The target is the small ribosomal subunit protein uS17 from Candidatus Kuenenbacteria. Its site combines a polar, charged loop with a largely hydrophobic strand, and the binder is a 124-residue nanobody.

Target sequence: MEIIQQANKIERKKTKRIFNGTVVSDKMDKTIIAAVFRTKINLKYKKRYRVTKRYKVHDEHNQYKVGDKVKFEECRPLSKEKKWRVVNLIGLNTKTAVKN

Starting nanobody: QVQLQESGGGLEQAGDSLRLSCAASGLTSGVVIQGWFRQAPGKEREFVAYINWRRGSIYYTNSVKGRFTISRDNAKNTVYLQMNSLKPEDTAVYYCARRYLLYENGYAEPKDYWGQGTQVTVSS

The predicted pose of the binder on its target:
Amino acid sequence: MEIIQQANKIERKKTKRIFNGTVVSDKMDKTIIAAVFRTKINLKYKKRYRVTKRYKVHDEHNQYKVGDKVKFEECRPLSKEKKWRVVNLIGLNTKTAVKN
Amino acid sequence: QVQLQESGGGLEQAGDSLRLSCAASGLTSGVVIQGWFRQAPGKEREFVAYINWRRGSIYYTNSVKGRFTISRDNAKNTVYLQMNSLKPEDTAVYYCARRYLLYENGYAEPKDYWGQGTQVTVSS
């Protein structure tokens, strides 16, 4: 009974929003700005357009930099404007790594 | 001066196993990320697996989960990638990379170092 109930409670989770974004600023202590690009449709003209939304994302150890592609998730607020944290890196800016 | 040296690449058959090694020399402190990336012909370099050094957490790209295992030997300053159940789509140049957090003028900046790459080819 208890084990089954615990498993059900673990599976009954609040929805977290998760995004993939590109780091566009790393100038703040323990904070990066990640940009998420979305395509929207103008319903009147049925034309696609891009919008960009930027998120303040927690980087506890200052280990991410501009150009990184990161997955980040909603978390409890760390400050008034910071309610996101990095889950993991999904790409590096290869220009700094190619040579010299 | 940080240098990374990959080894262990080669030609394998589908279903075989291969172990890559990445030996690092130079700085031994300040590492924040170490891992493996790969670049297949005509494609962008993609992440394969890495270790968040301080937390010890390990991440894999979805296509290698359950097949590849990243590990480290801190005494040898070496990171490994055990590649099991190889598939032709794993064919790529595999690069190891290390990110350090370095202090200059009281400011911490992440800096990346890359190895030269090792070719892994998997035929069906």

The loop spans target E60 to K65, with D68 just beyond, and the strand spans target V87 to L92. Numbering is sequential along each chain, with no antibody scheme, and residues belong to the nanobody unless marked as the target's. All structures and changes in binding described here are predictions, never measurements. Each step is compared with the working design, the best so far, which changes only when a variant beats it.

Step 1 is Y50D+P110T. In CDR2, Y50 lies against target L89 and hydrogen-bonds to its backbone, while P110 in CDR3 rests on target K65. Predicted binding is reduced, and no reliable pose emerges. A short, charged aspartate probably suits the leucine poorly, though either replacement could be responsible.

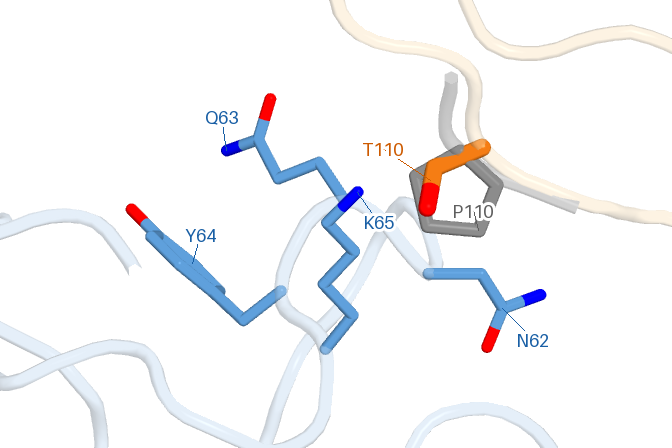
P110T overlaid on the earlier pose near target N62 to K65, with the old side chain gray, the new one orange and target residues blue. Dashes in these pictures mark polar contacts in a single prediction; the text follows the consensus of the predictions, so the two can differ.

Step 2 tries R54N+L101N. R54 in CDR2 contacts and hydrogen-bonds to target H61, and L101 in CDR3 only grazes target H61 and N62. Predicted binding is essentially unchanged. N54 loses steady contact while N101 hydrogen-bonds to the backbone of target H61 and N62, so loss and gain may cancel.

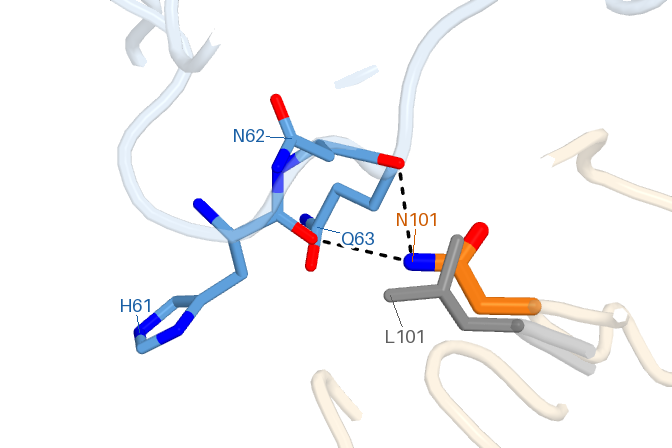
L101N beside target H61, N62 and Q63.

Step 3 makes one replacement, A108L, at a CDR3 position with no steady target contact. The variant scores below the working design. It has no dependable pose, so contacts cannot explain why.

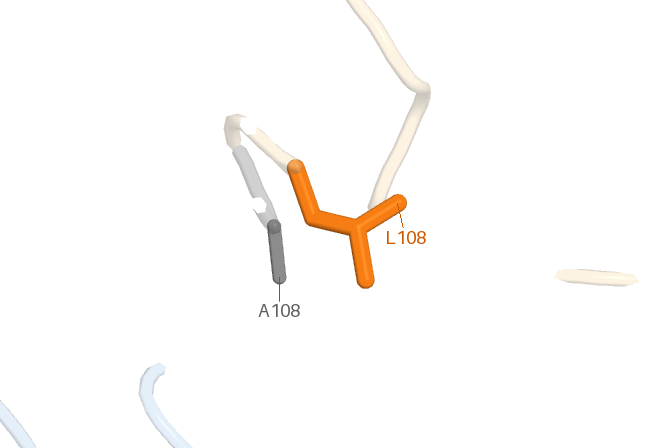
A108L, with no target residue close enough to draw.

Step 4 pairs Y59S+R99L. Y59 in CDR2 touches target N88 and hydrogen-bonds to the backbone of target V87. R99 in CDR3 forms a salt bridge with target D68, bonds to the backbone of target Q63 and lies against target K65 despite their like charges. This variant is predicted to bind worse, and its placement is uncertain. Leucine cannot make arginine's polar bonds and serine lacks tyrosine's reach, so both may contribute.

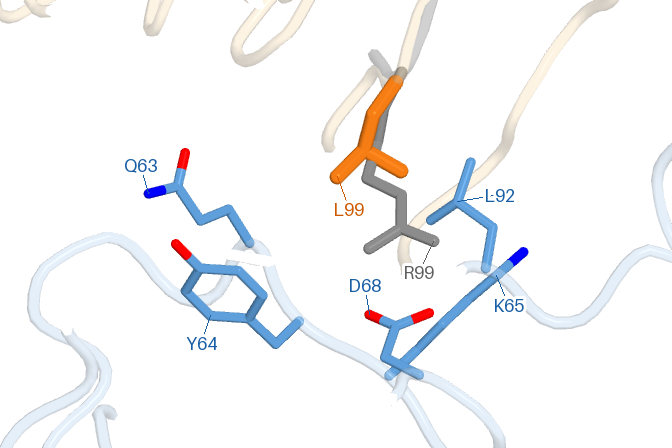
R99L overlaid on the earlier pose near target Q63, K65 and D68.

Step 5 combines V32S+A108L+P110H. V32 in CDR1 touches target Q63, A108 has no steady partner, and P110 touches target K65. Predicted affinity increases, and this becomes the working design. S32 hydrogen-bonds to target Q63, as N52 now does, and L108 meets target N62. H110 lies along target Q63 to K65 and bonds to the backbone of target N62 and Y64. Hydrogen-bonding side chains plausibly suit this polar loop, though no replacement can take sole credit. A108L fell behind alone, a reminder that a replacement's effect may depend on its neighbors.

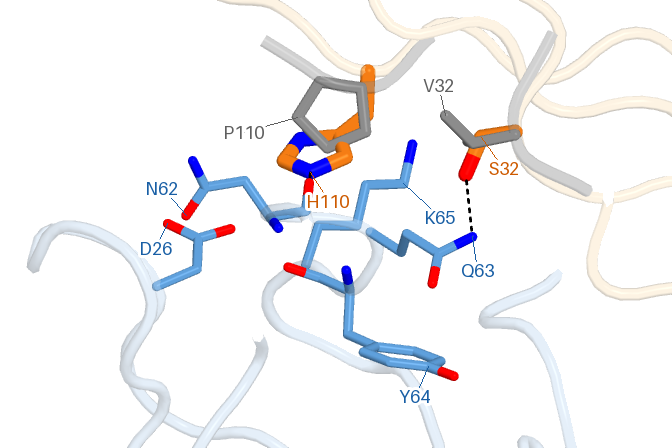
P110H and V32S beside target N62 to K65.

Step 6, H110K+D112Y, alters the histidine lying along the target loop and the CDR3 aspartate that forms a salt bridge with target K65. Predicted binding is sharply reduced, with no reliable pose. Removing a negative charge and adding a positive one beside the target's lysine is a likely cause.

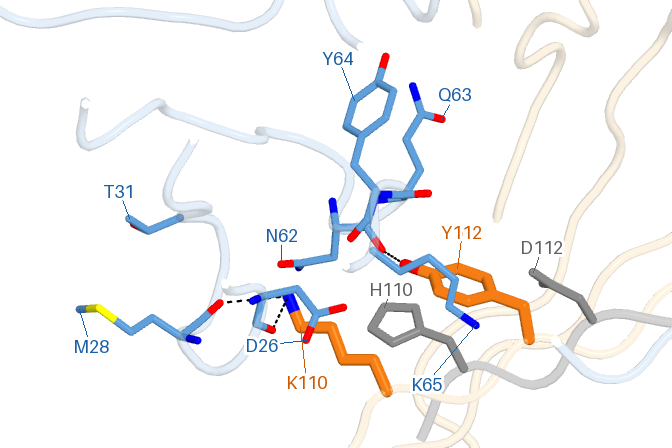
H110K and D112Y near target D26 and N62 to K65.

Step 7 brings A97V+L108S+D112F to CDR3. A97 brushes target L92, L108 touches target N62, and D112 pairs with target K65. The variant comes out far behind in the prediction and cannot be placed with confidence. Phenylalanine cannot form the salt bridge, although the other replacements may matter too.

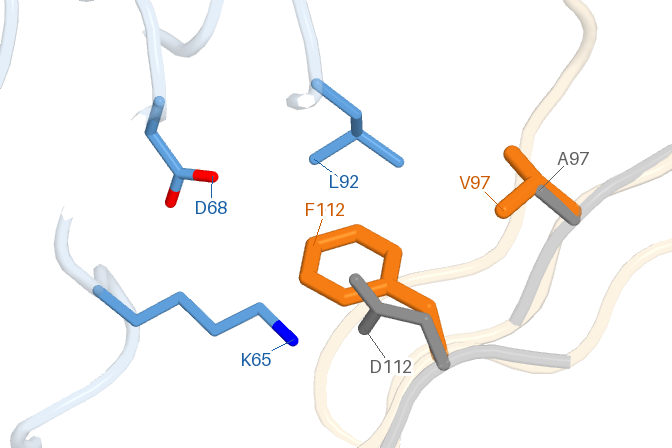
D112F and A97V overlaid on the earlier pose near target K65, D68 and L92.

Step 8 tests Y50R+L108F. Y50 sits against target N88 and L89, with its bond to the strand's backbone, and L108 touches target N62. Predicted affinity decreases greatly, and the pose is unresolved. Arginine may be a poor partner for the hydrophobic leucine, and phenylalanine could crowd the loop.

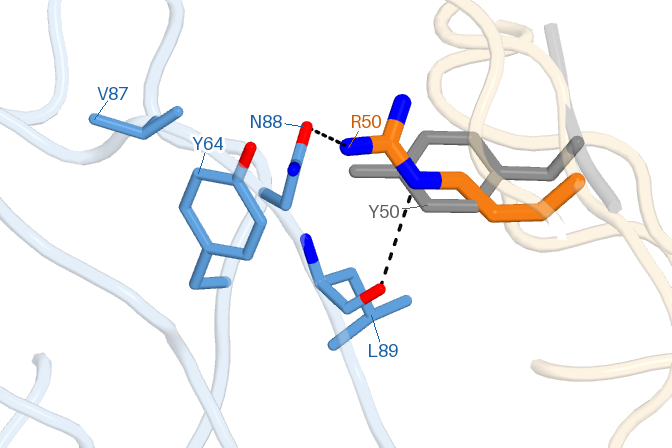
Y50R near target V87, N88 and L89.

Step 9 is Q34E, at a CDR1 position that makes no steady contact. Predicted binding is improved, and E34 is carried forward. It makes no steady contact either. S32 trades a hydrogen bond to target Q63 for packing, while keeping its backbone bond, and R54 also settles against that glutamine. These shifts do not clearly explain the gain, which may be indirect.

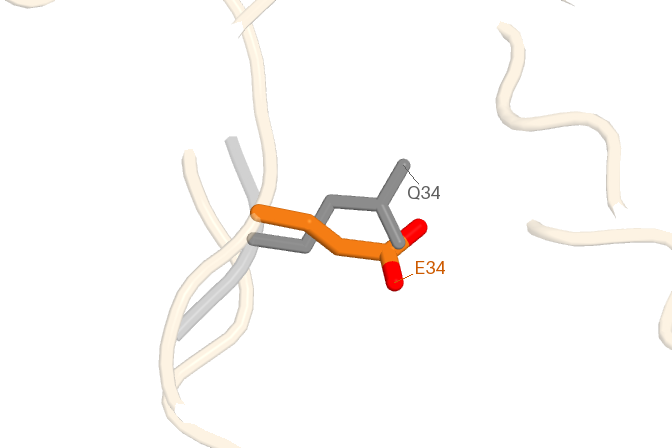
Q34E, with no target residue within drawing range.

Step 10 tries R55V+L108V. R55 in CDR2 hydrogen-bonds to the backbone of target V87, and L108 touches target N62. The variant scores about level with the working design and is not adopted. V55 only skims target H61 and Q63, while V108 keeps the contact with target N62. The arginine's bond therefore seems dispensable.

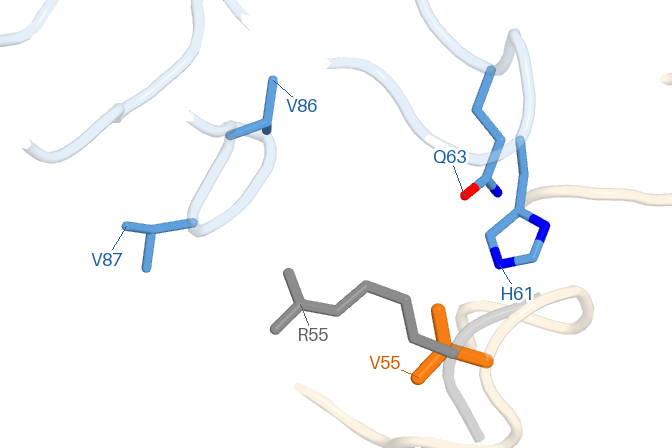
R55V near target H61, Q63 and V87.

Step 11, S32V+G56D+H110P, restores two starting residues and changes a CDR2 glycine with no steady contact. S32 engages target Q63, and H110 runs along target N62 to K65. The result is predicted to bind worse. V32 hardly reaches target Q63, P110 touches only target K65, D56 finds no partner, and L108 leaves target N62. This supports the inference that S32 and H110 help hold the loop, without separating their effects.

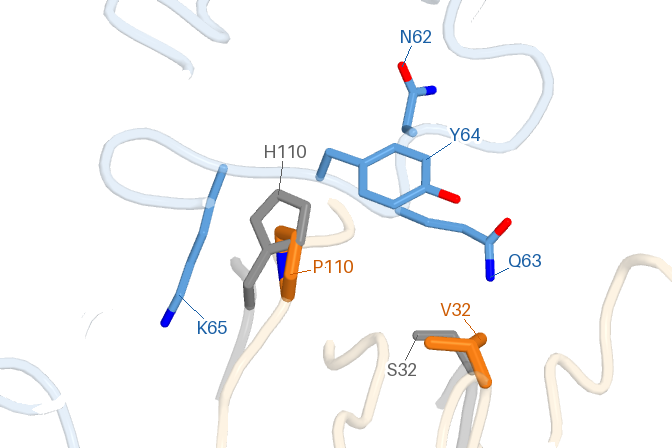
H110P and S32V beside target N62 to K65.

Step 12 combines R55F+E104P. R55 bonds to the backbone of target V87, and E104 in CDR3 has no steady contact. The variant comes out ahead in the prediction and becomes the working design. F55 lies against target E60 and H61, and H110 regains its bond to the backbone of target Y64. The ring may cover surface that valine could barely reach. P104 makes no steady contact but might stiffen CDR3, so the credit cannot be divided.

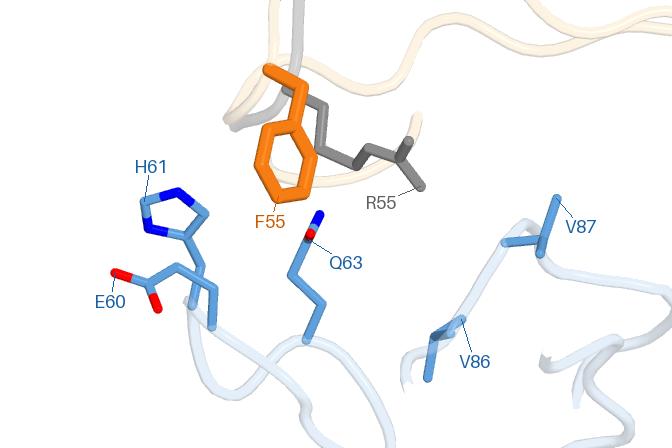
R55F near target E60, H61, Q63 and V87.

Step 13 is S32L+N52K+D112E. S32 and N52 in CDR2 both hydrogen-bond to target Q63, and D112 pairs with target K65. The variant scores far below the working design and has no dependable pose. Longer side chains may crowd the glutamine. Glutamate keeps the negative charge at 112, so that charge alone does not secure the predicted interface.

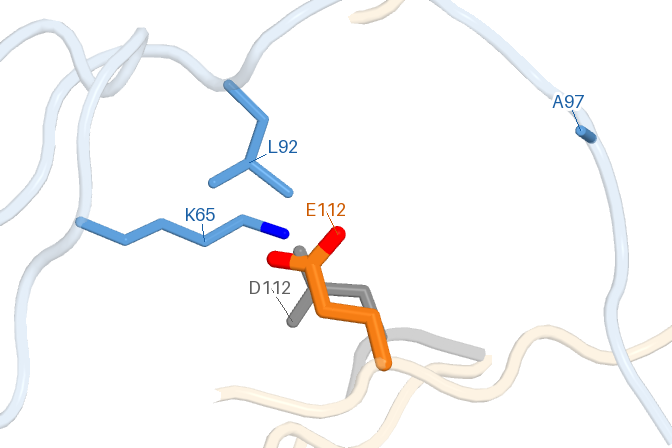
D112E near target K65, L92 and A97.

Step 14 makes F55P+R99K+H110Y. F55 covers target E60 and H61, R99 links target Q63, K65 and D68, and H110 follows the loop. Predicted affinity decreases. P55 loses steady contact, K99 keeps only the salt bridge to target D68, and Y110 retains the backbone bonds but leaves target Q63, as does S32. The looser hold on that glutamine and the missing ring at 55 are plausible causes.

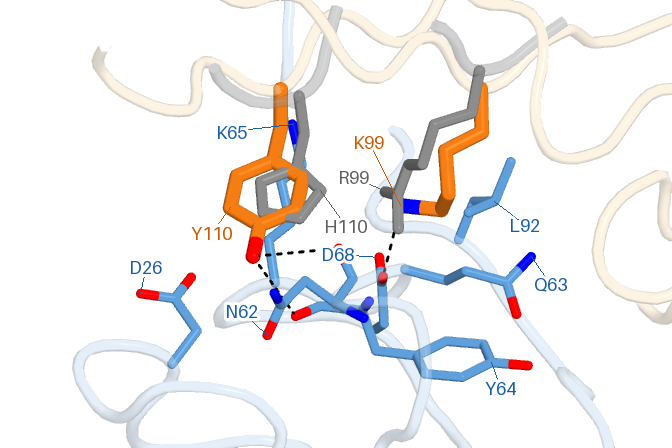
H110Y and R99K near target N62 to K65 and D68.

Step 15, Y50G+R99Y+D112F, replaces the partners of target L89, D68 and K65, respectively. Predicted binding is greatly reduced, and no convincing pose appears. Removing the strand-facing ring and the charges of both salt bridges probably weakens both halves of the interface.

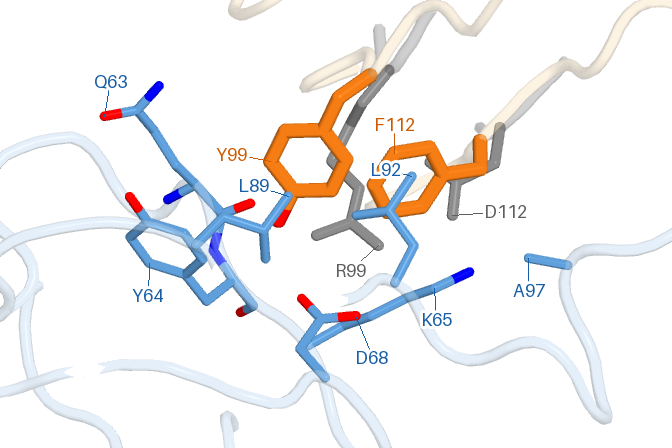
R99Y and D112F overlaid on the earlier pose near target Q63, K65, D68 and L92.

Step 16 tries S32G+Y50W+Y59N, where the old residues contact target Q63, L89 and N88, respectively. It comes out behind in the prediction. G32 scarcely meets target Q63, though N59 still touches target N88. W50 reaches target L89 and L92 but lacks tyrosine's backbone bond. In the framework, E44 loses a salt bridge to target K69, F47 its backbone bond to target I90, and F37 its contact with target L89, suggesting that the nanobody shifts on the strand.

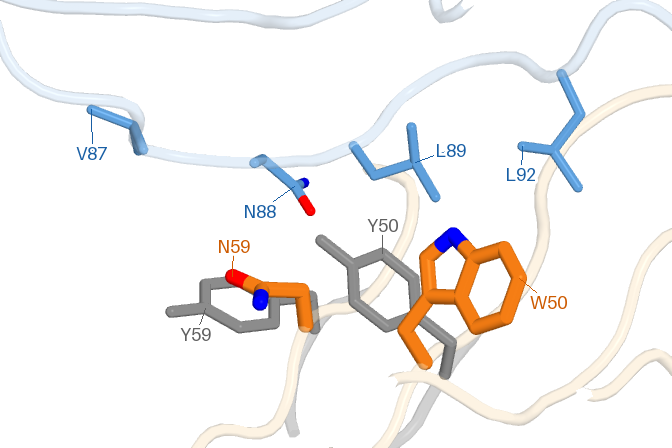
Y50W and Y59N near target V87, N88, L89 and L92.

Step 17 is Y50A+F55Y+L101I. Y50 holds target L89, F55 covers target E60 and H61, and L101 now touches target Q63. The variant is predicted to bind worse. A50 makes no steady contact, Y55 keeps only target H61, and I101 preserves its contact. The same framework contacts vanish as in step 16, hinting that Y50 helps seat the framework.

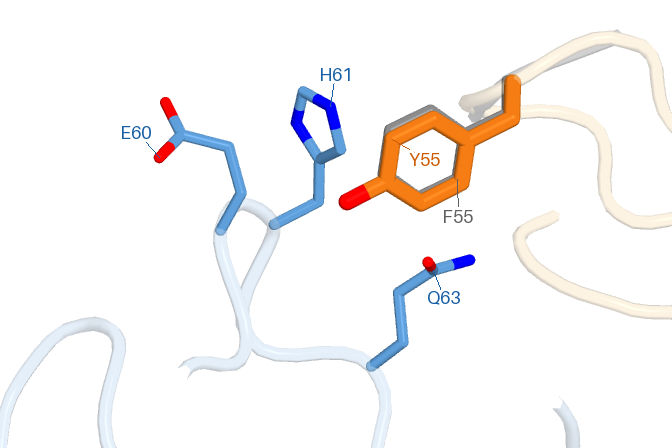
F55Y beside target E60, H61 and Q63.

Step 18 combines I33V+N52L+Y59L. I33 in CDR1 touches target L89, N52 hydrogen-bonds to target Q63, and Y59 rests on target N88. Predicted affinity decreases steeply, leaving no reliable pose. Leucine cannot supply asparagine's side-chain bond, and the smaller residues at 33 and 59 may loosen the fit to the strand.

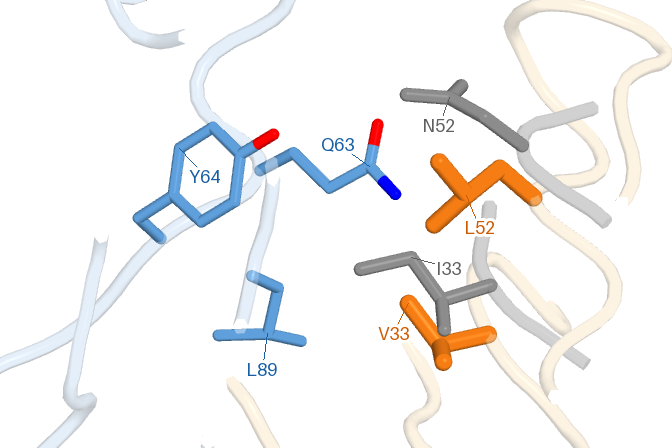
I33V and N52L near target Q63, Y64 and L89.

The best design overall comes from step 12 and carries V32S+Q34E+R55F+E104P+A108L+P110H. It is predicted to bind far better than the starting nanobody, although confidence in its modelled interface is only moderate.

Final nanobody: QVQLQESGGGLEQAGDSLRLSCAASGLTSGVSIEGWFRQAPGKEREFVAYINWRFGSIYYTNSVKGRFTISRDNAKNTVYLQMNSLKPEDTAVYYCARRYLLYPNGYLEHKDYWGQGTQVTVSS

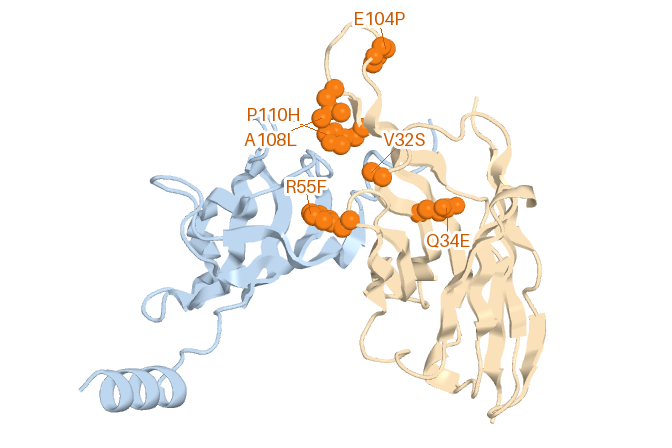
The final complex, with the target pale blue, the binder pale orange and side chains that differ from the start as orange spheres.

Against the target loop, the predictions favor compact polar residues, S32 and N52, around target Q63, and histidine at 110 to bond with the backbone. They favor phenylalanine at 55 over target E60 and H61, with arginine at 99 and aspartate at 112 pairing with target D68 and K65. Leucine or valine at 108 can cover target N62. E34 helps in the prediction without a steady contact, while the contribution of P104 is unknown.

Against the target strand, the predictions favor hydrophobic packing reinforced by backbone hydrogen bonds. Y50 supplies both at target L89, supported by I33, Y59 and the framework's F37, F47 and W114, with E44 pairing with target K69. The changes to avoid are replacing Y50, R99 or D112 and putting longer side chains at 32 and 52. Every such variant fell behind in the prediction, though each carried other replacements too, so these are patterns and not isolated effects.